# Mutating a minibinder against the damage-inducible protein DinB

The target was the damage-inducible protein DinB from Bacillales, possibly a single domain of it: MNDTLELFRYHVWANKRVFDHLKKLPDDLYRRPLKSVFPTISDALAHIYSVDNTWISIMFHESPEDIYAAMTSSREEANDATLDAFEAYFDKIAARYEEFILNHQSDLETISEYPLKFGVLRANYNDLIRHVVNHGTYHRGNITAMLRQMGYEGISTDYGFYLFELKR

The starting design was a minibinder of 73 residues: SKLTPEELKALTISEMRALSKTLEGKRMLINAMIETAEQIGSKALAAFYKKMRGLVESEEFDTFIDLYIDGQQ

Predicted structure:
């Protein structure tokens, strides 16, 4: 079966848990400044969103100009987004990833070359999607820490909890 | 002065942000980025960075360099 699609669906589930939790908290918390790895929780979400958009553009072998446009466009969307709007933006990019994975199932292990800012990356689509999921997981940990720093409960987005919910 | 590709690769996020606050620092960064793109053989990336160098005094460049630095996280 397609392990890459399962892993990406974890990323979607984990992001949804963050949004569901934030909706239960004071409306201003999302943009409340603090001295942390990001200035606000909305900035942390914007970073995850921007990186998700950047990597799908890279996987499509878009030009440097188009990759940059994906980065700037996604950051501009995030700047004034309400929590509900931002959740919808994550739903939209998630649908794009799932369609990509389903359309490229025969190619997921094919190595390609990506001339990026640090050099030529040689990777397959499984590697890149694994990076996207790991990057999101890393920064959701930052969000949990930021919530606790502000005196609120964090959320667990642990992969193990996802597996419990998949309990068939 | 001049920033080599090796020196660019070794910079921390904080060091890059400090450089990006001045015109001279921005020029050092973009010139090193162009040289790096040329060393890896990407004409497309080098051309894009040269286009951005032409905008180095603009708000567009400031957005570009901030996103480049943020992408290191």
């Amino acid at each position: 079966m397609n392990d890459t699609l399962e892993l990406f669906r974890y990323h979607v589930w984990a992001n949804k848990r963050v949004f569901d939790h934030l909706k239960k908290l004071p409306d201003d918390l999302y943009r409340r400044p603090l001295k942390s790895v990001f200035p606000t929780i909305s900035d942390a979400l914007a970073h995850i969103y921007s990186v998700d958009n950047t990597w799908i553009s890279i996987m499509f072998h878009e030009s440097p100009e188009d990759i940059y446009a994906a980065m700037t466009s996604s950051r501009e969307e995030a700047n004034d987004a309400t929590l509900d709007a931002f959740e919808a933006y994550f739903d939209k990019i998630a649908a794009r990833y799932e369609e990509f994975i389903l359309n490229h199932q025969s190619d997921l292990e094919t190595i390609s070359e990506y001339p990026l800012k640090f050099g030529v990356l040689r990777a397959n689509y499984n590697d890149l999607i694994r990076h996207v999921v790991n990057h999101g997981t890393y920064h959701r940990g930052n969000i949990t820490a930021m919530l606790r720093q502000m005196g609120y409960e964090g959320i667990s987005t642990d992969y193990g909890f996802y597996l419990f919910e998949l309990k068939r | 002065s001049k920033l080599t590709p090796e020196e660019l690769k070794a910079l921390t996020i904080s060091e890059m942000r400090a450089l990006s606050k001045t015109l001279e620092g921005k020029r050092m960064l973009i010139n090193a980025m162009i040289e790096t793109a040329e060393q890896i053989g990407s004409k497309a990336l080098a051309a894009f960075y040269k286009k951005m160098r032409g905008l180095v005094e603009s708000e567009e460049f400031d957005t570009f360099i901030d996103l480049y630095i943020d992408g290191q996280q």

The site had two main parts. One was a strand-and-loop segment of the target, from Pro115 to Val120, met by binder Ile40, Ser42, Tyr68 and Gln72. The other was a helical face, where binder Ala44, Leu45 and Phe48 gathered around target Pro64, and binder Phe48 and Phe64 lay against target Tyr68. Further along that face, binder Leu67 covered target Met71, Thr72 and Arg75, and binder Asp70 formed a salt bridge with that arginine. The binder's terminal Gln73 rested on target Phe38.

Every structure here was predicted, and each effect on binding was computed from those models rather than measured. Each mutant was made from, and compared with, the best design so far, called the baseline. All mutations were in the binder.

## Threonine 36 to valine and glutamine 72 to tryptophan

Predicted affinity rose sharply when threonine 36 became valine and glutamine 72 became tryptophan. Position 36 only grazed target Lys117 with either side chain. Gln72 had lain against target Phe118, whereas Trp72 covered both Phe118 and Lys117. A broad indole suits an aromatic neighbour and the hydrocarbon stem of a lysine, though the valine's share could not be separated out. Both mutations entered the baseline.

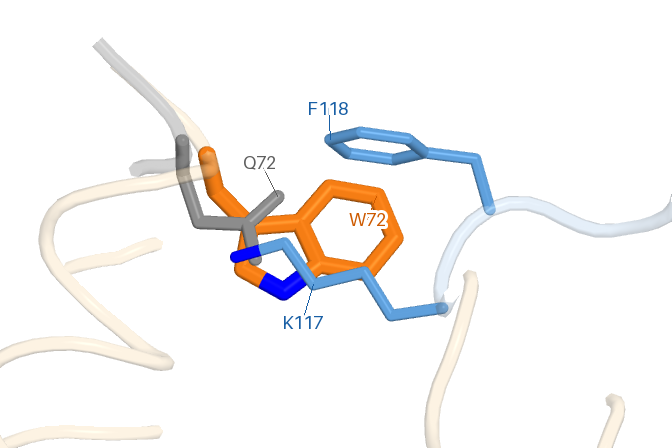
Glutamine 72 to tryptophan beside target Lys117 and Phe118, with the old side chain gray, the new one orange and target residues blue. Each close-up shows one of several predicted models, with close polar atoms joined by dashes; the discussion ignores those that don't recur across predictions.

## Leucine 67 to asparagine and tryptophan 72 to methionine

Changing leucine 67 to asparagine and tryptophan 72 to methionine made predicted affinity fall steeply. Asn67 kept target Met71 but lost Thr72 and Arg75, while Met72 kept target Phe118 but lost Lys117. Both positions thus covered less of the target, and a new salt bridge from binder Lys51 to target Glu65 apparently could not compensate. The baseline stood.

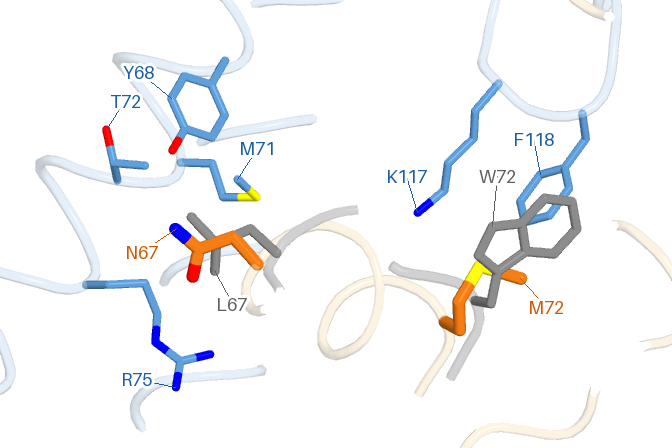
Leucine 67 to asparagine and tryptophan 72 to methionine, with target Met71, Thr72, Arg75, Lys117 and Phe118.

## Phenylalanine 64 to leucine and tryptophan 72 to serine

Phenylalanine 64 to leucine with tryptophan 72 to serine brought a large fall in predicted affinity, and neither was kept. Leu64 still touched target Tyr68, but its backbone hydrogen bond was gone. Ser72 offered a hydrogen bond to target Lys117 in place of the indole's packing, and binder Leu67 shifted from target Thr72 to Tyr68. Losing Trp72 plausibly hurt, although a second mutation again clouded the comparison.

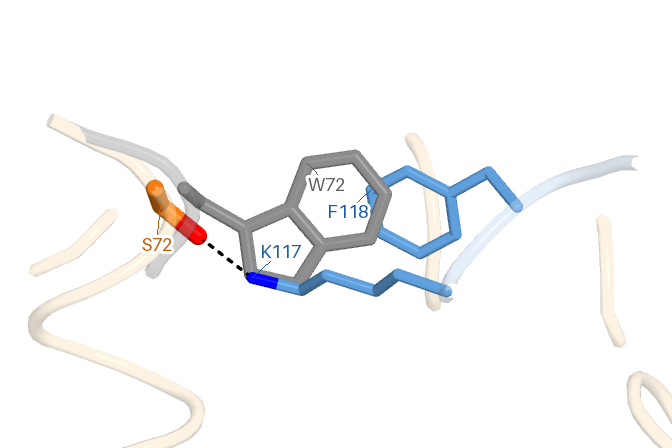
Tryptophan 72 to serine, next to target Lys117 and Phe118.

## Aspartate 70 to leucine

Mutating aspartate 70 to leucine left predicted affinity about level. In this baseline, Asp70 no longer made its salt bridge and merely brushed target His47 and Arg75, so there was probably little to lose. Leu70 settled against target His47, while binder Leu67 lost target Thr72, perhaps an even trade. The aspartate stayed.

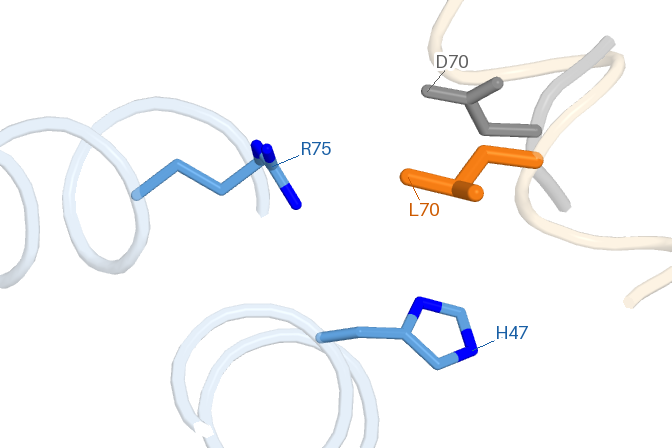
Aspartate 70 to leucine, with target His47 and Arg75.

## Glycine 71 to glutamine and glutamine 73 to histidine

With glycine 71 changed to glutamine and glutamine 73 to histidine, predicted affinity hardly moved. Both old residues had made only glancing contact in the baseline. Gln71 now reached target Met71, and His73 met target Phe38, His47 and His139. Binder Leu45 and Tyr68 gained packing too. The added contacts did not explain the flat result, and the mutant was set aside.

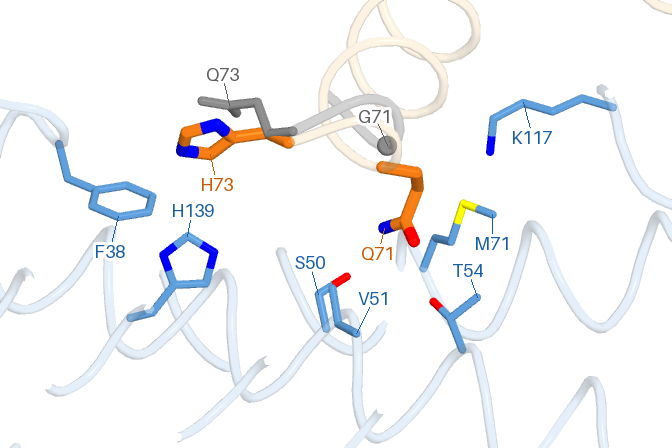
Glycine 71 to glutamine and glutamine 73 to histidine, among target residues including Phe38, Thr54, Met71 and His139.

## Tyrosine 68 to serine

Tyrosine 68 to serine made no clear difference to predicted affinity. The binder's tyrosine had leaned on target Lys117 and formed a backbone hydrogen bond with it, whereas serine scarcely reached it. Those interactions seemed dispensable in this background, but the baseline retained its tyrosine.

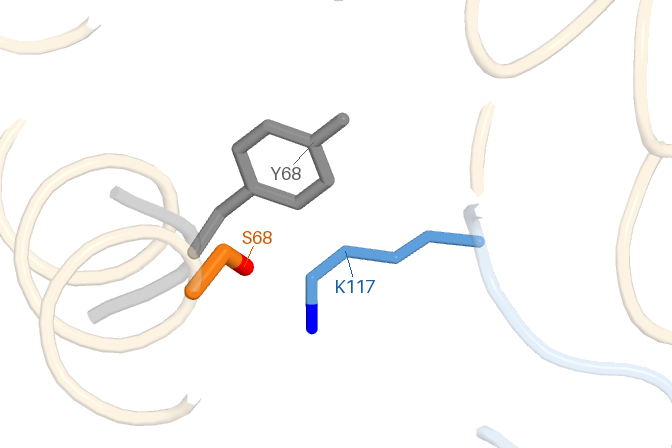
Tyrosine 68 to serine, beside target Lys117.

## Glycine 71 to methionine

Predicted affinity rose on changing glycine 71 to methionine, and this mutant became the baseline. Glycine had only skimmed target Lys117 and Phe118. The new side chain extended to target Thr54, Trp55 and Met71. Binder Trp72 also gained target Trp55 and Leu116, and binder Leu45 gained target Pro115. A flexible, nonpolar chain probably suited this largely hydrophobic patch better than the polar glutamine tried earlier alongside His73.

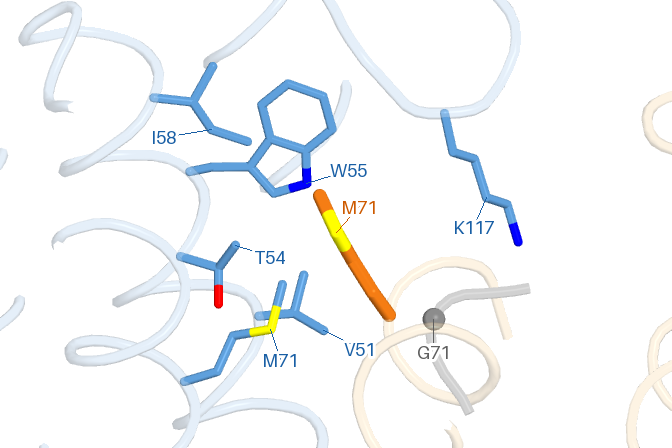
Glycine 71 to methionine, with target Val51, Thr54, Trp55, Ile58 and Met71.

## Isoleucine 40 to valine and aspartate 70 to proline

The mutant carrying isoleucine 40 to valine and aspartate 70 to proline fell in predicted affinity and was dropped. The shorter Val40 held target Gly119 and Val120 but lost Pro115. Pro70 barely reached target His47, and binder Met71 moved from target Trp55 to Val51. Either the missing methyl group or proline's tendency to distort a helix could have been responsible.

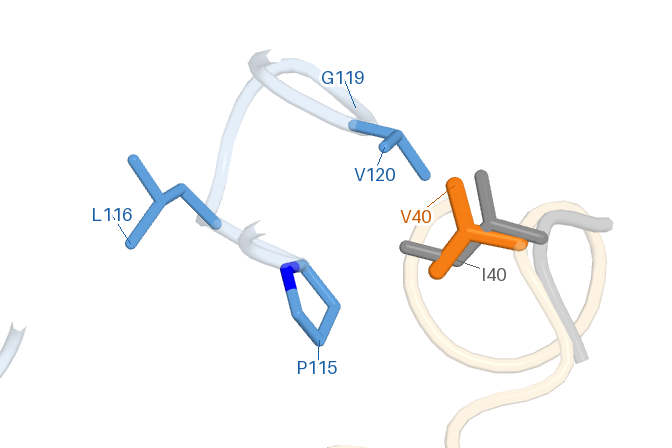
Isoleucine 40 to valine, with target Pro115, Leu116, Gly119 and Val120.

## Leucine 67 to tyrosine

Predicted affinity fell with leucine 67 to tyrosine, so leucine remained. Tyr67 touched the same target residues, Met71, Thr72 and Arg75, while elsewhere binder Val36 lost a contact it had by then acquired with target Phe118. The local contacts offered no explanation, though the larger ring may have nudged the binder out of position.

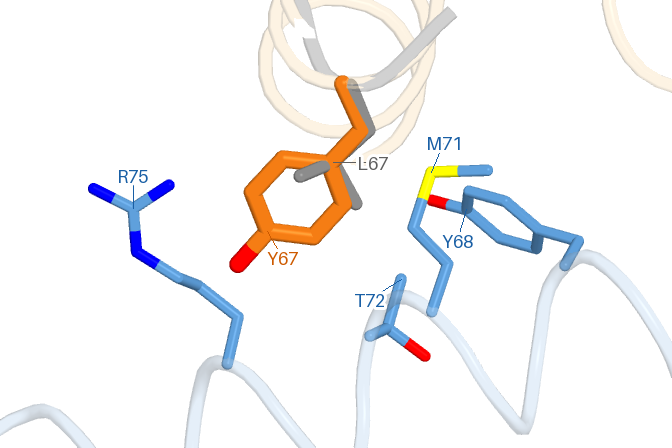
Leucine 67 to tyrosine, near target Tyr68, Met71, Thr72 and Arg75.

## Phenylalanine 48 to tyrosine and phenylalanine 64 to tyrosine

Converting phenylalanines 48 and 64 to tyrosine sent predicted affinity far below the baseline, which was retained. Tyr48 kept target Pro64 and Glu65 but lost target Tyr68, which binder Tyr64 still touched. Binder Ala44 also parted from target Pro64, and binder Met71 from target Met71. Hydroxyl groups need both room and hydrogen-bond partners, and one or both may have lacked them here.

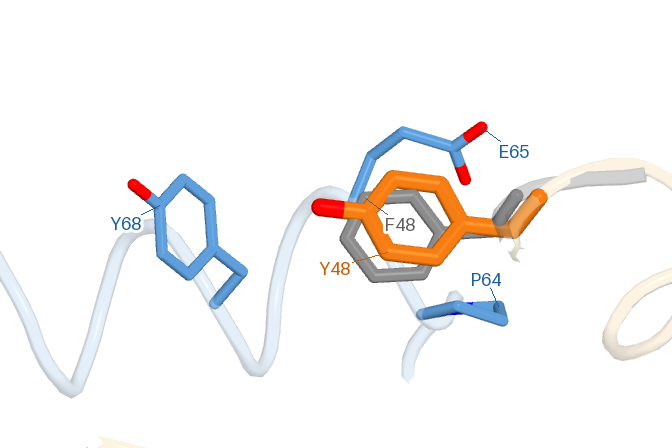
Phenylalanine 48 to tyrosine, with target Pro64, Glu65 and Tyr68.

## Lysine 9 to phenylalanine and alanine 44 to phenylalanine

Lysine 9 to phenylalanine, paired with alanine 44 to phenylalanine, caused a steep fall in predicted affinity. Phe9 still lay against target Phe118 but could not donate lysine's hydrogen bond to its backbone. Phe44 remained on target Pro64, possibly crowding it. Binder Val36 lost target Phe118, and binder Trp72 lost target Trp55, suggesting a wider disturbance. Neither mutation was carried forward.

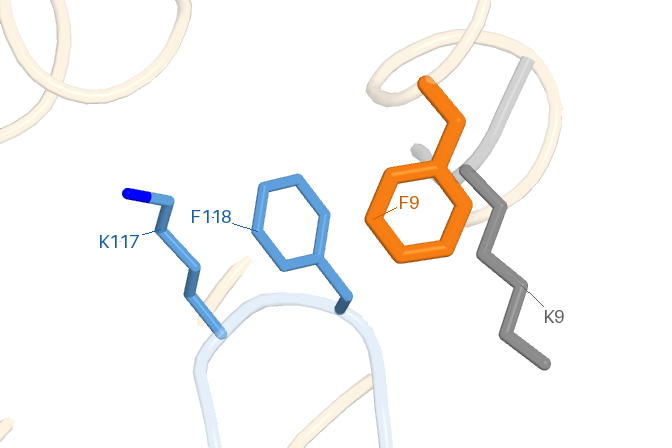
Lysine 9 to phenylalanine, beside target Lys117 and Phe118.

## Leucine 67 to alanine

When leucine 67 was shortened to alanine, predicted affinity fell, and the baseline was unchanged. Ala67 reached target Met71 but not Thr72 or Arg75, and binder Trp72 lost target Leu116. Taken with the tyrosine mutant, and less directly the asparagine one, this pointed to a preference for a medium-sized aliphatic side chain.

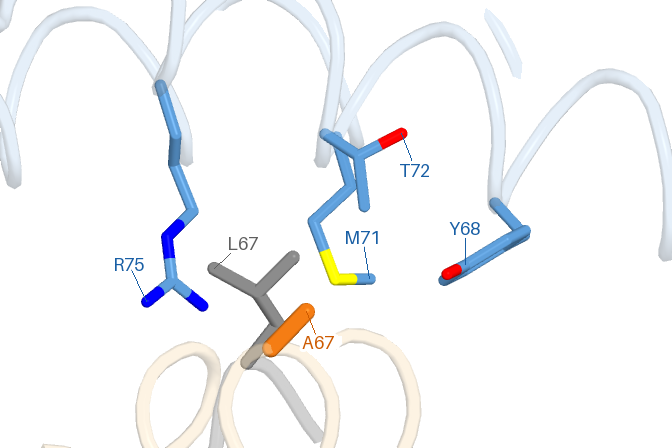
Leucine 67 to alanine, with target Tyr68, Met71, Thr72 and Arg75.

## Serine 14 to aspartate

Serine 14 to aspartate produced a rise in predicted affinity and joined the baseline. Neither residue made lasting contact with the target, and the only interface change was that binder Met71 left target Met71. The contacts did not account for the gain.

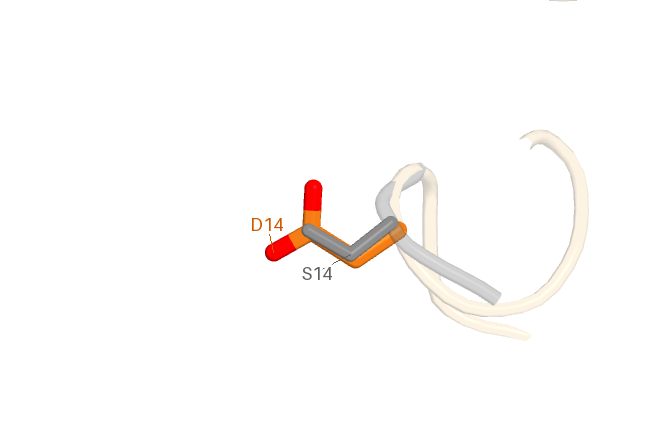
Serine 14 to aspartate, with no target residue close enough to draw.

## Methionine 28 to leucine

After methionine 28 was changed to leucine, predicted affinity held roughly steady. Neither side chain engaged the target consistently from this position in the binder's third helix, in keeping with a neutral exchange of similar residues. Methionine was kept.

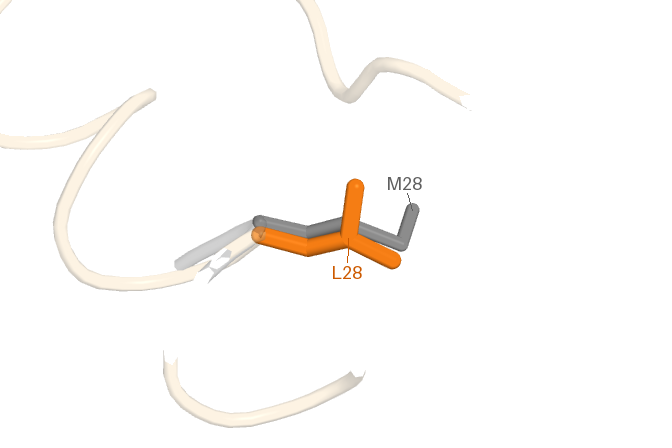
Methionine 28 to leucine, too far from the target for any of its residues to appear.

## Methionine 16 to glutamine and aspartate 66 to asparagine

Together, methionine 16 to glutamine and aspartate 66 to asparagine raised predicted affinity, and both were adopted. Met16 had only brushed target Lys117 and Phe118, whereas Gln16 hydrogen-bonded to the lysine. Position 66 had no stable target contact before or after. Elsewhere, binder Glu60 gained a hydrogen bond and packing with target Tyr68. The new polar contacts may have helped, but neither mutation was tested alone.

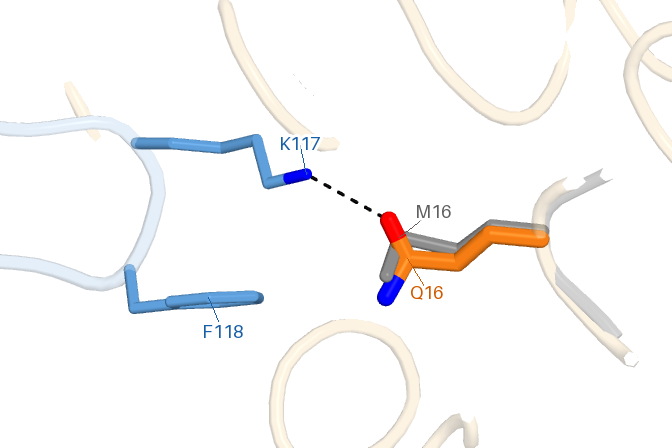
Methionine 16 to glutamine, near target Lys117 and Phe118.

## The final design

The best design combined Asp14, Gln16, Val36, Asn66, Met71 and Trp72. Its interface was modelled with confidence, and its predicted affinity was far above that of the start.

Its sequence was: SKLTPEELKALTIDEQRALSKTLEGKRMLINAMIEVAEQIGSKALAAFYKKMRGLVESEEFDTFINLYIDMWQ

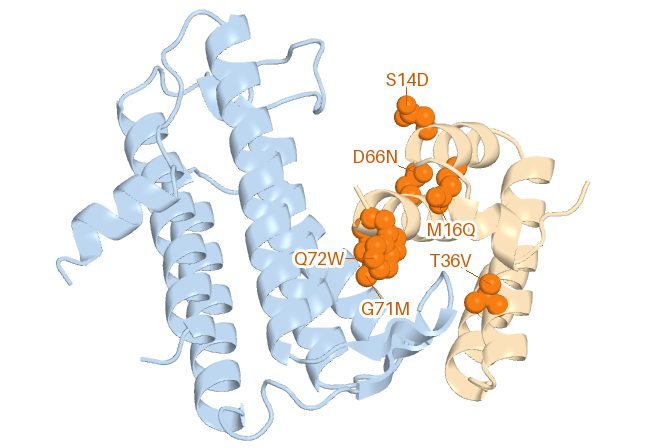
The whole final complex, with the target pale blue, the binder pale orange and side chains that differ from the start as orange spheres.

## What DinB wanted from a binder

The predictions favored nonpolar bulk near the binder's end: methionine at 71 against target Thr54 and Trp55, and tryptophan at 72 across target Trp55, Leu116 and Phe118, although position 72 was never changed alone. On the target's helical face they preferred binder Leu67 to both a smaller and a larger residue.

Paired mutations gave less direct support for binder phenylalanines at 48 and 64 around target Tyr68, a small residue at 44 and isoleucine at 40. The same applied to binder Lys9 and Gln16, polar partners for the target loop at Lys117 and Phe118. Binder Asp14 was favored for no visible reason.

The changes to avoid, by these predictions, were resizing Leu67 and, in the combinations tried, shrinking Trp72, adding hydroxyls at 48 and 64, placing rings at 9 and 44, or putting proline at 70. Extra contacts alone did not ensure a rise in predicted affinity.